# Design review: a minibinder against a Fibrobacter TonB domain protein

The target is a TonB C-terminal domain-containing protein from Fibrobacter.

Target sequence: MDYCKLWLFMVSFRMLFTKGGDGKVIPRCRIKPLSAKNVVVEGRDIDVQTFLKVYRQRVHGLRFIFDKNVRRRSDLASEFEGRIVLTLKIASSGEVENVQIKLTTIAENSPFSAINEDVKESVSHWKFPKTKNGATFSFPISFYMMLPQPSMFDDSSSIKNK

Starting binder sequence: DPLLAELVEVQRQMQNADENDSEGYVALHRRKRELVEELRRRRGPRPPSEAEIVEHFRTYGPDDPAFVAFATLYGYQGFEHALRVIARLA

Folding the sequences together gives this model.
């Protein structure tokens, strides 16, 4: 079997297993996991691991915002990819005092432009432990759409090895 | 097509980009949009043909950057169409 025929066979075979119950591809937004090395902190009262604990509890809300907006423009789902860099000022009370978008790949004229403000609003309601002085955190949110891939068939094999 | 080859490579670089280099990521993201816009302009609004679909994945591989580049270029509906064409040709 030559390489071209093998490749076409593998892609076709994969498609039989990646379709949903109604045969439709269902787009899902993913956010890259945030690691401590990608978080910049100013202040001593909230360590990066405490910040990451709150982040992990709250990041589901950001996925919801992304998925909601993408579902309204599913014709553009494949274009939904980018990064937002936020700066959060956390008061001594543990309240988020200020949220700034340091950088965003979502343009103001994008059909997804509402995401920038929705993310700021969501993050503004995050709660942290009370401290003497609070802290300021800067971190990236890198997002993309998960599409059916040839490797999803291999993921069934790889699950065996986890 | 050298622009399409560049699009696939830019997609690969974005997927492997350093999370600490957001300015580098933005440059790649901007270049991707430029390439997609230029490639769409050259092709017009036609959906990809069966030959174009097969040649894309034969040339650039059946890996994630090639799939994402294709989906970005032809849209989600174009990507679903390509999956149906490939399934039928098997």
């Amino acid at each position: 079997m030559d390489y071209c025929k093998l490749w076409l066979f593998m892609v076709s075979f994969r498609m039989l297993f990646t379709k949903g119950g109604d045969g439709k591809v269902i787009p899902r937004c993913r956010i890259k996991p945030l690691s401590a090395k990608n978080v910049v902190v100013e202040g001593r009262d909230i360590d990066v691991q405490t910040f990451l604990k709150v982040y992990r509890q709250r990041v589901h809300g950001l996925r919801f915002i992304f998925d909601k907006n993408v579902r309204r423009r599913s014709d553009l789902a494949s274009e939904f990819e980018g990064r937002i860099v936020l700066t959060l000022k956390i008061a001594s009370s543990g309240e988020v005092e200020n949220v700034q978008i340091k950088l965003t790949t979502i343009a103001e004229n994008s059909p997804f432009s509402a995401i920038n403000e929705d993310v700021k609003e969501s993050v503004s309601h995050w709660k942290f432990p009370k401290t003497k002085n609070g802290a300021t955190f800067s971190f990236p949110i890198s997002f993309y759409m998960m599409l059916p891939q040839p490797s999803m068939f291999d993921d069934s094999s790889s699950i065996k090895n986890k | 097509d050298p622009l399409l080859a560049e699009l696939v490579e830019v997609q690969r670089q974005m997927q492997n980009a350093d999370e600490n280099d957001s300015e580098g990521y933005v440059a790649l993201h901007r270049r991707k949009r430029e390439l997609v816009e230029e490639l769409r302009r050259r092709r017009g609004p036609r959906p990809p043909s069966e030959a174009e679909i097969v040649e894309h994945f034969r040339t650039y591989g059946p890996d994630d950057p090639a799939f994402v580049a294709f989906a970005t270029l032809y849209g989600y509906q174009g990507f679903e169409h390509a999956l149906r064409v490939i399934a039928r040709l098997a």

Nothing here is measured at the bench: every structure is predicted, and every effect is judged by a computed score for the interface.

## Round 1: Met14→Phe

Met14, in the binder's first helix, rests against target Glu81. With phenylalanine in its place, computed binding goes down sharply. The binder can no longer be placed reliably on the target, so there are no new contacts to inspect. A rigid ring may not fit where the flexible methionine does. The starting design remains the current lead.

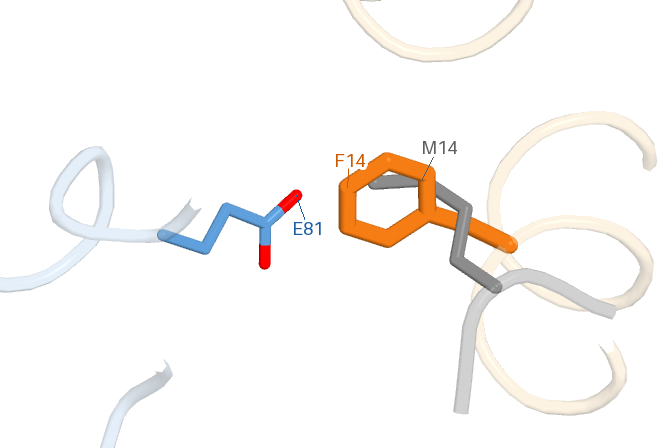
Met14→Phe beside target Glu81, with the old side chain in gray, the new one in orange and the target in blue. These views use one predicted model apiece and draw its polar contacts as dashes; the text goes by what most predictions agree on, which may be fewer bonds.

## Round 2: Tyr76→Arg

Tyr76, in binder helix 5, lies against target Val25, Pro27, Ala77 and Leu147 and makes a backbone hydrogen bond with target Ser78. Swapping it for arginine leaves the score about level with the current lead.

Arg76 leaves that largely nonpolar patch for target Phe17, the binder shifts, and binder Gln15 loses its backbone hydrogen bond to target Lys32. The altered arrangement may make up for what is lost, though the contacts do not show how. The swap is not kept.

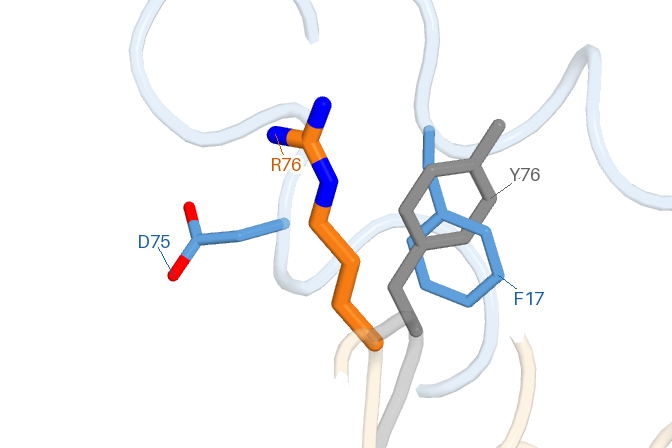
Tyr76→Arg with target Phe17 and Asp75, the old binder superimposed on the new pose.

## Round 3: Ala71→Thr/Leu83→Tyr

Ala71, in binder helix 4, touches target Leu147 and has a backbone hydrogen bond with target Ser78, while Leu83 in helix 5 meets target Met15. The double swap is inferior by the score.

Thr71 still touches Leu147, and Tyr83 lies among target Phe9, Phe13 and Phe17. The binder moves, bringing its Pro62 against target Gln149, but positions 71 and 72 lose their hydrogen bonds to Ser78, and Gln15 loses its bond to target Lys32. The added bulk plausibly pushes these partners apart, although neither swap can be blamed alone. Both are dropped.

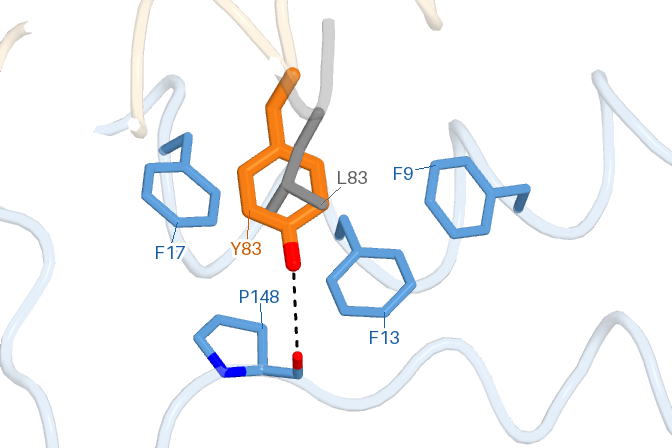
Leu83→Tyr with target Phe9, Phe13, Phe17 and Pro148, the old binder overlaid on the new pose.

## Round 4: Lys32→Arg

The binder's own Lys32, in helix 2, forms a salt bridge with target Glu81. Arginine at this position scores below the current lead.

The salt bridge survives, but binder Met14 comes away from Glu81, and binder Gln15 loses its backbone hydrogen bond to the target's Lys32. Conserving the charge is apparently not enough, perhaps because the broader guanidinium group disturbs its neighbors around Glu81. Lysine stays.

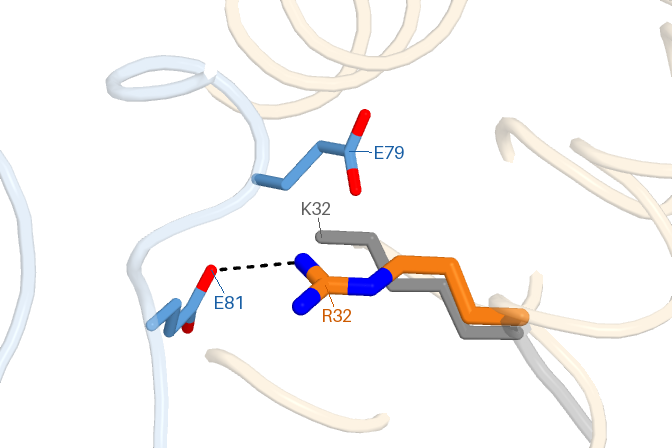
Lys32→Arg on the binder, near target Glu79 and Glu81.

## Round 5: Tyr76→Phe

This swap removes the hydroxyl from binder Tyr76, which sits on target Val25, Pro27, Ala77 and Leu147 and has a backbone hydrogen bond with Ser78. Computed binding goes up.

Phe76 keeps Pro27, Ala77 and Leu147 as partners and now presses against target Ser78 and Met145, without the Val25 contact or the hydrogen bond. A ring with no polar group to satisfy probably settles more easily into this greasy patch. Since arginine scores level with tyrosine, the ring looks useful rather than indispensable. The Phe76 design becomes the current lead.

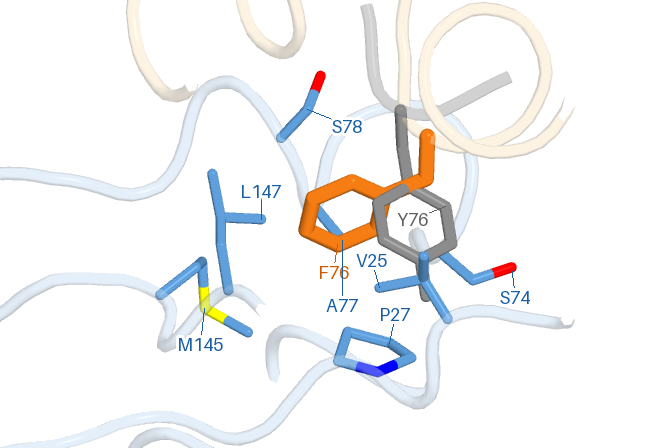
Tyr76→Phe amid target Val25, Pro27, Ala77, Ser78, Met145 and Leu147.

## Round 6: Glu19→Asp/Glu80→Arg

Glu19, in the loop after the binder's first helix, forms salt bridges with target Lys32 and Arg83, touches Asn38 and hydrogen-bonds to Ser142. Binder Glu80, in helix 5, lies along target Lys24 and Val25 and bonds to the Val25 backbone. Changing both makes no real difference to computed binding.

Asp19 retains both salt bridges and trades the Ser142 bond for a backbone hydrogen bond with Arg83. Arg80 only grazes target Asp22 and Gly23, and binder Phe76 loses touch with target Ala77, Ser78 and Met145. Either the lost contacts matter little or the two swaps offset each other. Neither is carried forward.

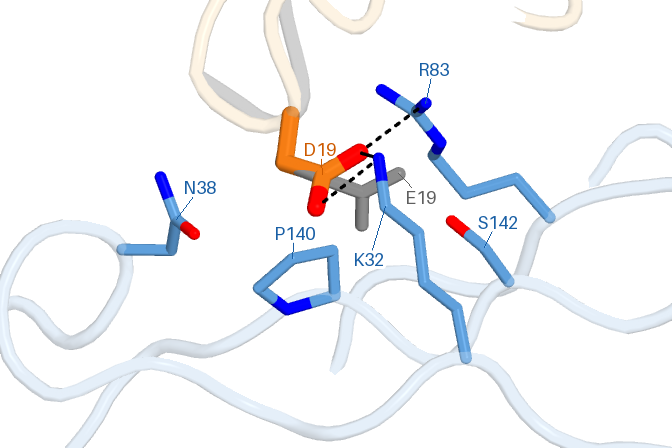
Glu19→Asp with target Lys32, Asn38, Arg83, Pro140 and Ser142.

## Round 7: Arg88→Asp

Arg88, late in binder helix 5, has no consistent partner on the target. Reversing its charge gives a design that is inferior by the score.

Asp88 brushes target Arg14, and binder Phe76 loses contact with target Met145. These small changes do not explain the drop. One possibility is that aspartate, a poor helix former that also opposes the helix dipole near a C-terminus, unsettles the binder itself. Arg88 is retained.

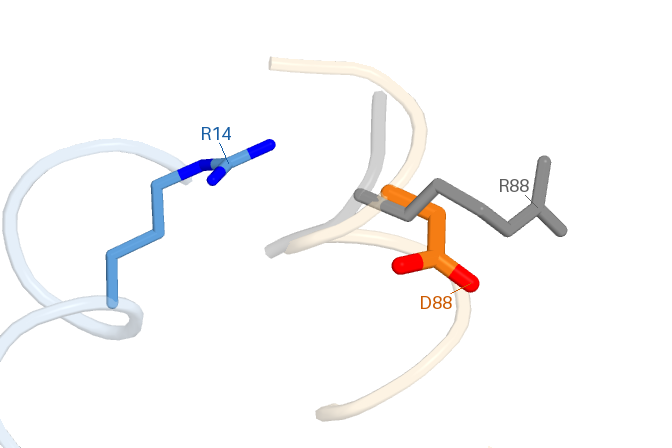
Arg88→Asp and target Arg14.

## Round 8: Leu83→Phe/Ala90→Val

In the current lead, binder Leu83 touches target Phe13, and Ala90, at the binder's tail, touches target Met10. With both enlarged, computed binding goes down.

Phe83 still meets Phe13, and Val90 reaches target Trp7 as well as Met10. However, the binder sits differently, and its Phe76 parts from target Ser78 and Met145. Extra hydrophobic bulk may lever helix 5 out of position, though the pair does not reveal which swap is responsible. The current lead stands.

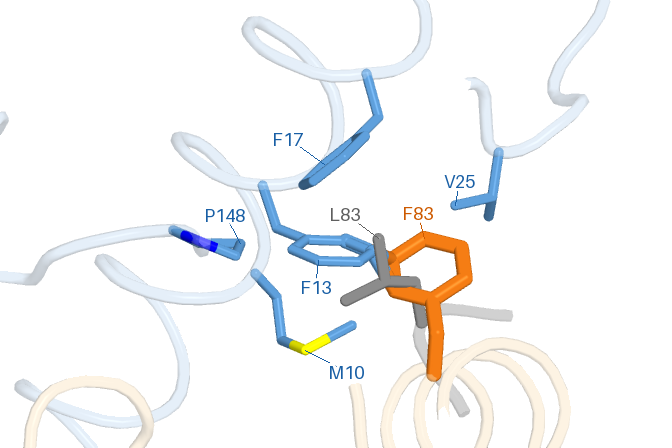
Leu83→Phe with target Met10, Phe13, Phe17, Val25 and Pro148.

## Round 9: Tyr25→Thr/Ala71→Tyr

Tyr25, in binder helix 2, covers target Gly82, Arg83 and Thr105, while binder Ala71 sits close to target Ser78 and Leu147. The variant scores far below the current lead.

No dependable binding arrangement emerges. Threonine is probably too short to cover the target strand as the ring does, and tyrosine may be too large for the close approach at position 71. Either could account for the result, and both are discarded.

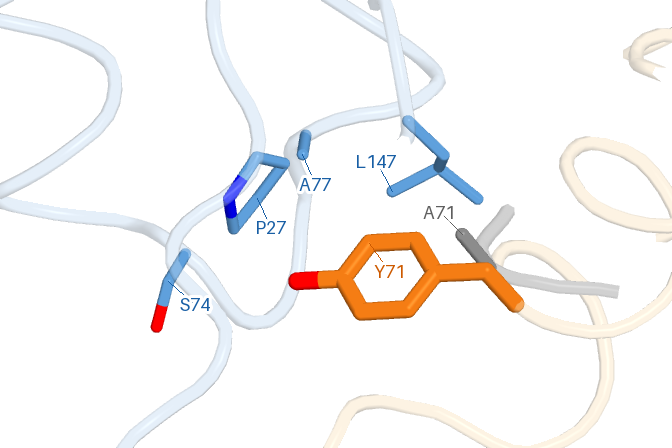
Ala71→Tyr with target Pro27, Ser74, Ala77 and Leu147.

## Round 10: Gln15→Asn/Glu19→Leu

Gln15, in binder helix 1, only skims target Lys32 in the current lead. Binder Glu19 pairs with the charges of target Lys32 and Arg83 and also contacts Asn38 and Ser142. Together, the two swaps are superior by the score.

Asn15 makes a backbone hydrogen bond with target Lys32, and Leu19 nestles against target Lys32, Asn38 and Pro140. Binder Asp18 gains a backbone hydrogen bond with Arg83, although Phe76 loses target Met145. Nonpolar packing and backbone bonds seem to outweigh the lost salt bridges, which often contribute little when exposed to water. The credit belongs to the pair, and both swaps enter the current lead.

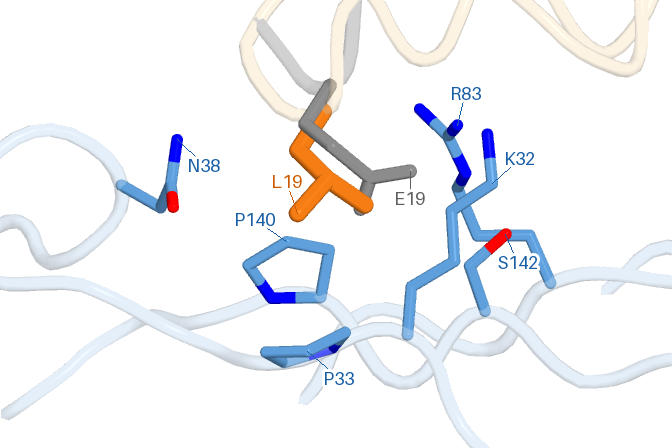
Glu19→Leu with target Lys32, Pro33, Asn38, Arg83, Pro140 and Ser142.

## Round 11: Tyr25→Lys/Phe67→Tyr

Binder Tyr25 lies over target Gly82, Arg83 and Thr105, and Phe67, in binder helix 4, leans on target Phe9. Computed binding goes down steeply when both are swapped.

The predicted complex is too uncertain to yield contacts. Lysine would replace a flat ring with a positive charge next to Arg83, while Tyr67 would bring a hydroxyl into a nonpolar contact. This round and round 9 both remove Tyr25, which suggests that it matters, but neither isolates it. The swaps are left behind.

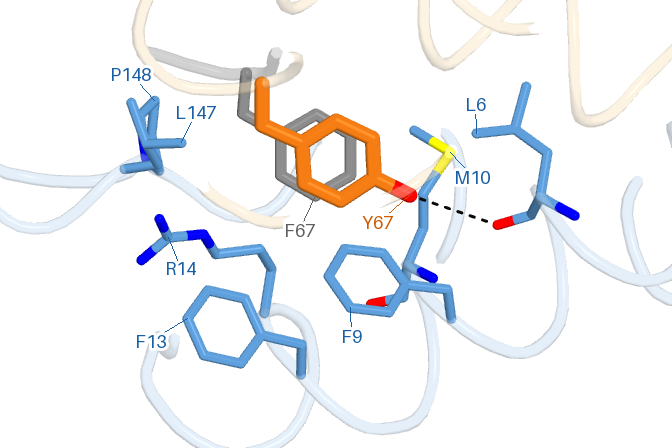
Phe67→Tyr with target Leu6, Phe9, Met10, Phe13, Arg14, Leu147 and Pro148.

## Round 12: Ala71→Ser

In the current lead, binder Ala71 engages the target through its backbone hydrogen bond with Ser78. Serine scores about the same.

Ser71 preserves that bond and touches target Leu147, while binder Pro62 picks up target Met1. A small side chain seems to fit here whether or not it is polar, but the added contacts bring no clear benefit. Alanine stays.

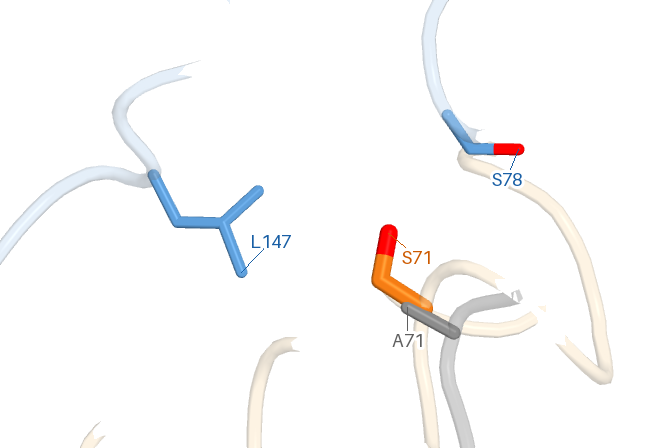
Ala71→Ser beside target Ser78 and Leu147.

## Round 13: Val68→Leu/Phe79→Glu

Both binder residues face target Leu147: Val68 in helix 4 touches it lightly, and Phe79 in helix 5 rests on it. The swapped design comes out inferior by the score.

Leu68 makes fuller contact with Leu147, whereas Glu79 lies against target Phe13 instead. Elsewhere, binder Arg33 loses its salt bridge with the target's Glu79. Placing a carboxylate on a hydrophobic surface is the likelier cost, although the leucine cannot be cleared. Neither swap is adopted.

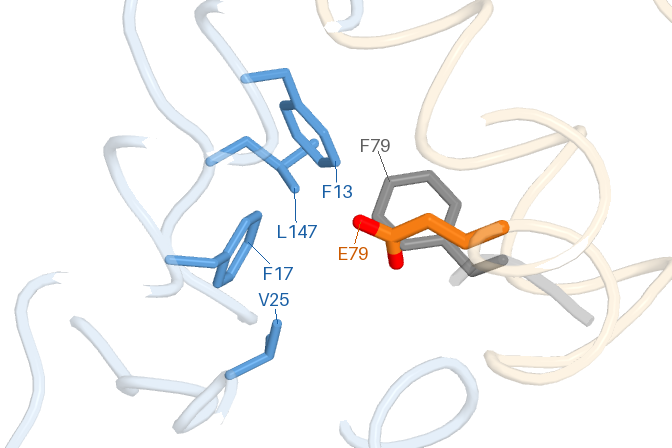
Phe79→Glu on the binder, with target Phe13, Phe17, Val25 and Leu147.

## Round 14: Asp18→Leu

Asp18, in the loop between binder helices 1 and 2, has a backbone hydrogen bond with target Arg83. This single swap scores far below the current lead.

Leu18 finds no lasting partner, and its neighbors suffer too. Binder Leu19 comes off target Asn38 and Pro140, and binder Asn20 loses its hydrogen bond to the backbone of target Lys37. Aspartate often stabilizes turns by bonding to nearby backbone groups, so it may hold this whole loop in shape. Asp18 remains.

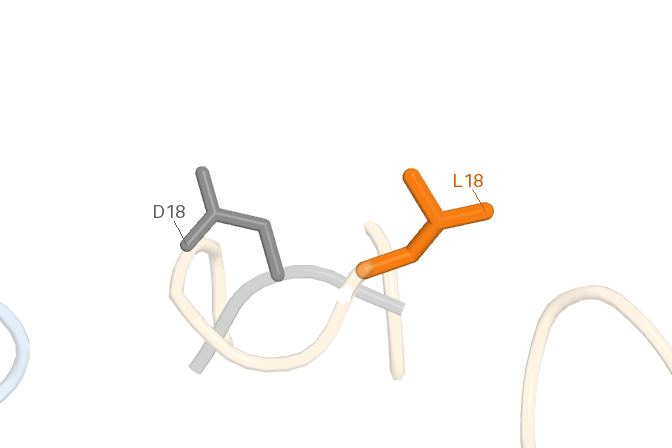
Asp18→Leu, with no target residue near enough to be drawn.

## Round 15: Asp64→Ala

Asp64, in binder helix 4, touches target Gln149 and hydrogen-bonds to it. Trimmed to alanine, the design scores above the current lead.

Ala64 makes no regular contact with the target, so the contacts do not explain the gain. Alanine may favor the helix, or it may spare the cost of stripping water from a charge at the interface. The swap joins the current lead.

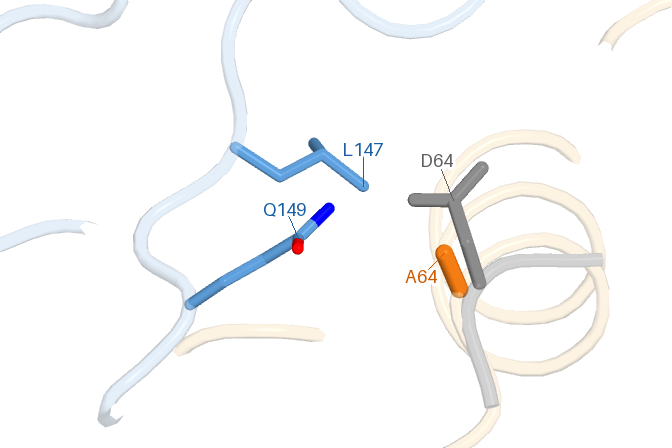
Asp64→Ala near target Leu147 and Gln149.

## Round 16: Ala87→Trp

Ala87, in binder helix 5, is just within reach of target Phe13 and Arg14. With tryptophan there, computed binding is essentially unchanged.

Trp87 contacts target Trp7, Met152 and Phe153, and binder Met14 gains a backbone hydrogen bond with target Lys32. The ring's partners lie toward the ends of the target chain and may be too mobile to offer a firm seat. The swap is not kept.

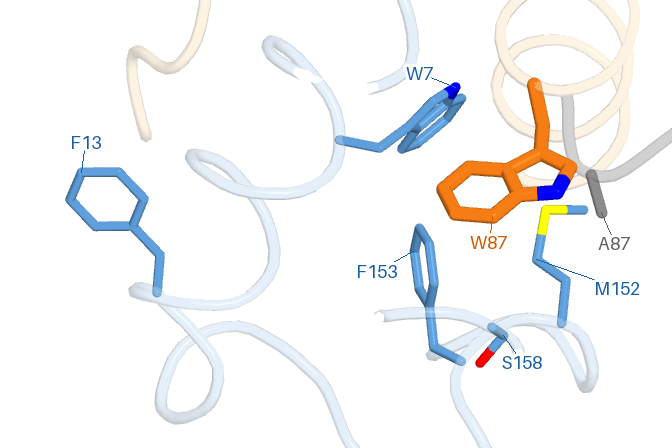
Ala87→Trp with target Trp7, Phe13, Met152, Phe153 and Ser158.

## The best design

The best design is the one from round 15, carrying Gln15→Asn/Glu19→Leu/Asp64→Ala/Tyr76→Phe. It scores far above the starting binder, and its interface is predicted with confidence.

Final binder sequence: DPLLAELVEVQRQMNNADLNDSEGYVALHRRKRELVEELRRRRGPRPPSEAEIVEHFRTYGPDAPAFVAFATLYGFQGFEHALRVIARLA

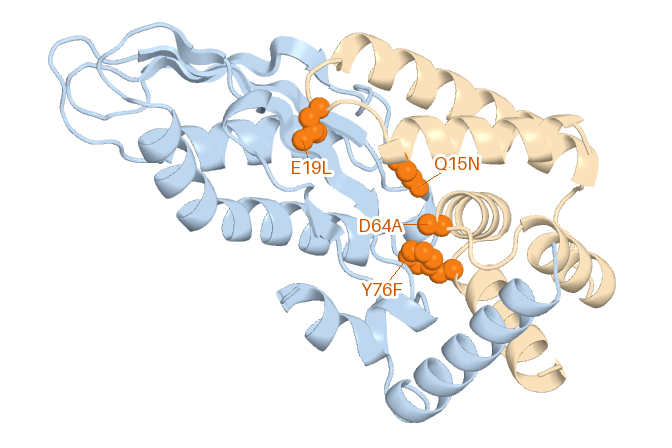
The whole final complex, with the target in pale blue, the binder in pale orange and the side chains that differ from the start as orange spheres.

## What this target wants from a binder

The predictions favor a binder that holds two regions. The first is largely polar and is met by binder helices 1 and 2 and the loop between them. Keep Asp18, whose backbone bond to target Arg83 may depend on the loop's shape, along with Asn15 and the nonpolar Leu19, which together face target Lys32, Asn38 and Pro140. Around target Glu81, flexible Met14 is preferred to phenylalanine, and binder Lys32 to arginine. The ring of binder Tyr25 also looks worth keeping over target Gly82, Arg83 and Thr105, though that evidence comes from paired swaps.

The second region is mostly hydrophobic and is met mainly by binder helices 4 and 5. Here the predictions favor phenylalanine at position 76, against target Pro27, Ala77, Met145 and Leu147, and a small residue at 71, where alanine and serine both preserve the backbone bond with target Ser78. Binder Phe67, Phe79 and Leu83 supply nonpolar cover for target Phe9, Leu147 and Phe13, respectively. At the margins, alanine is preferred to aspartate at binder position 64, and arginine to aspartate at 88.

Paired swaps argue, more tentatively, against bulk at binder position 71, an aromatic ring at 83 and a negative charge at 79. Extra contact alone, as with Trp87, need not raise computed binding, so judge each swap by what happens across the whole interface.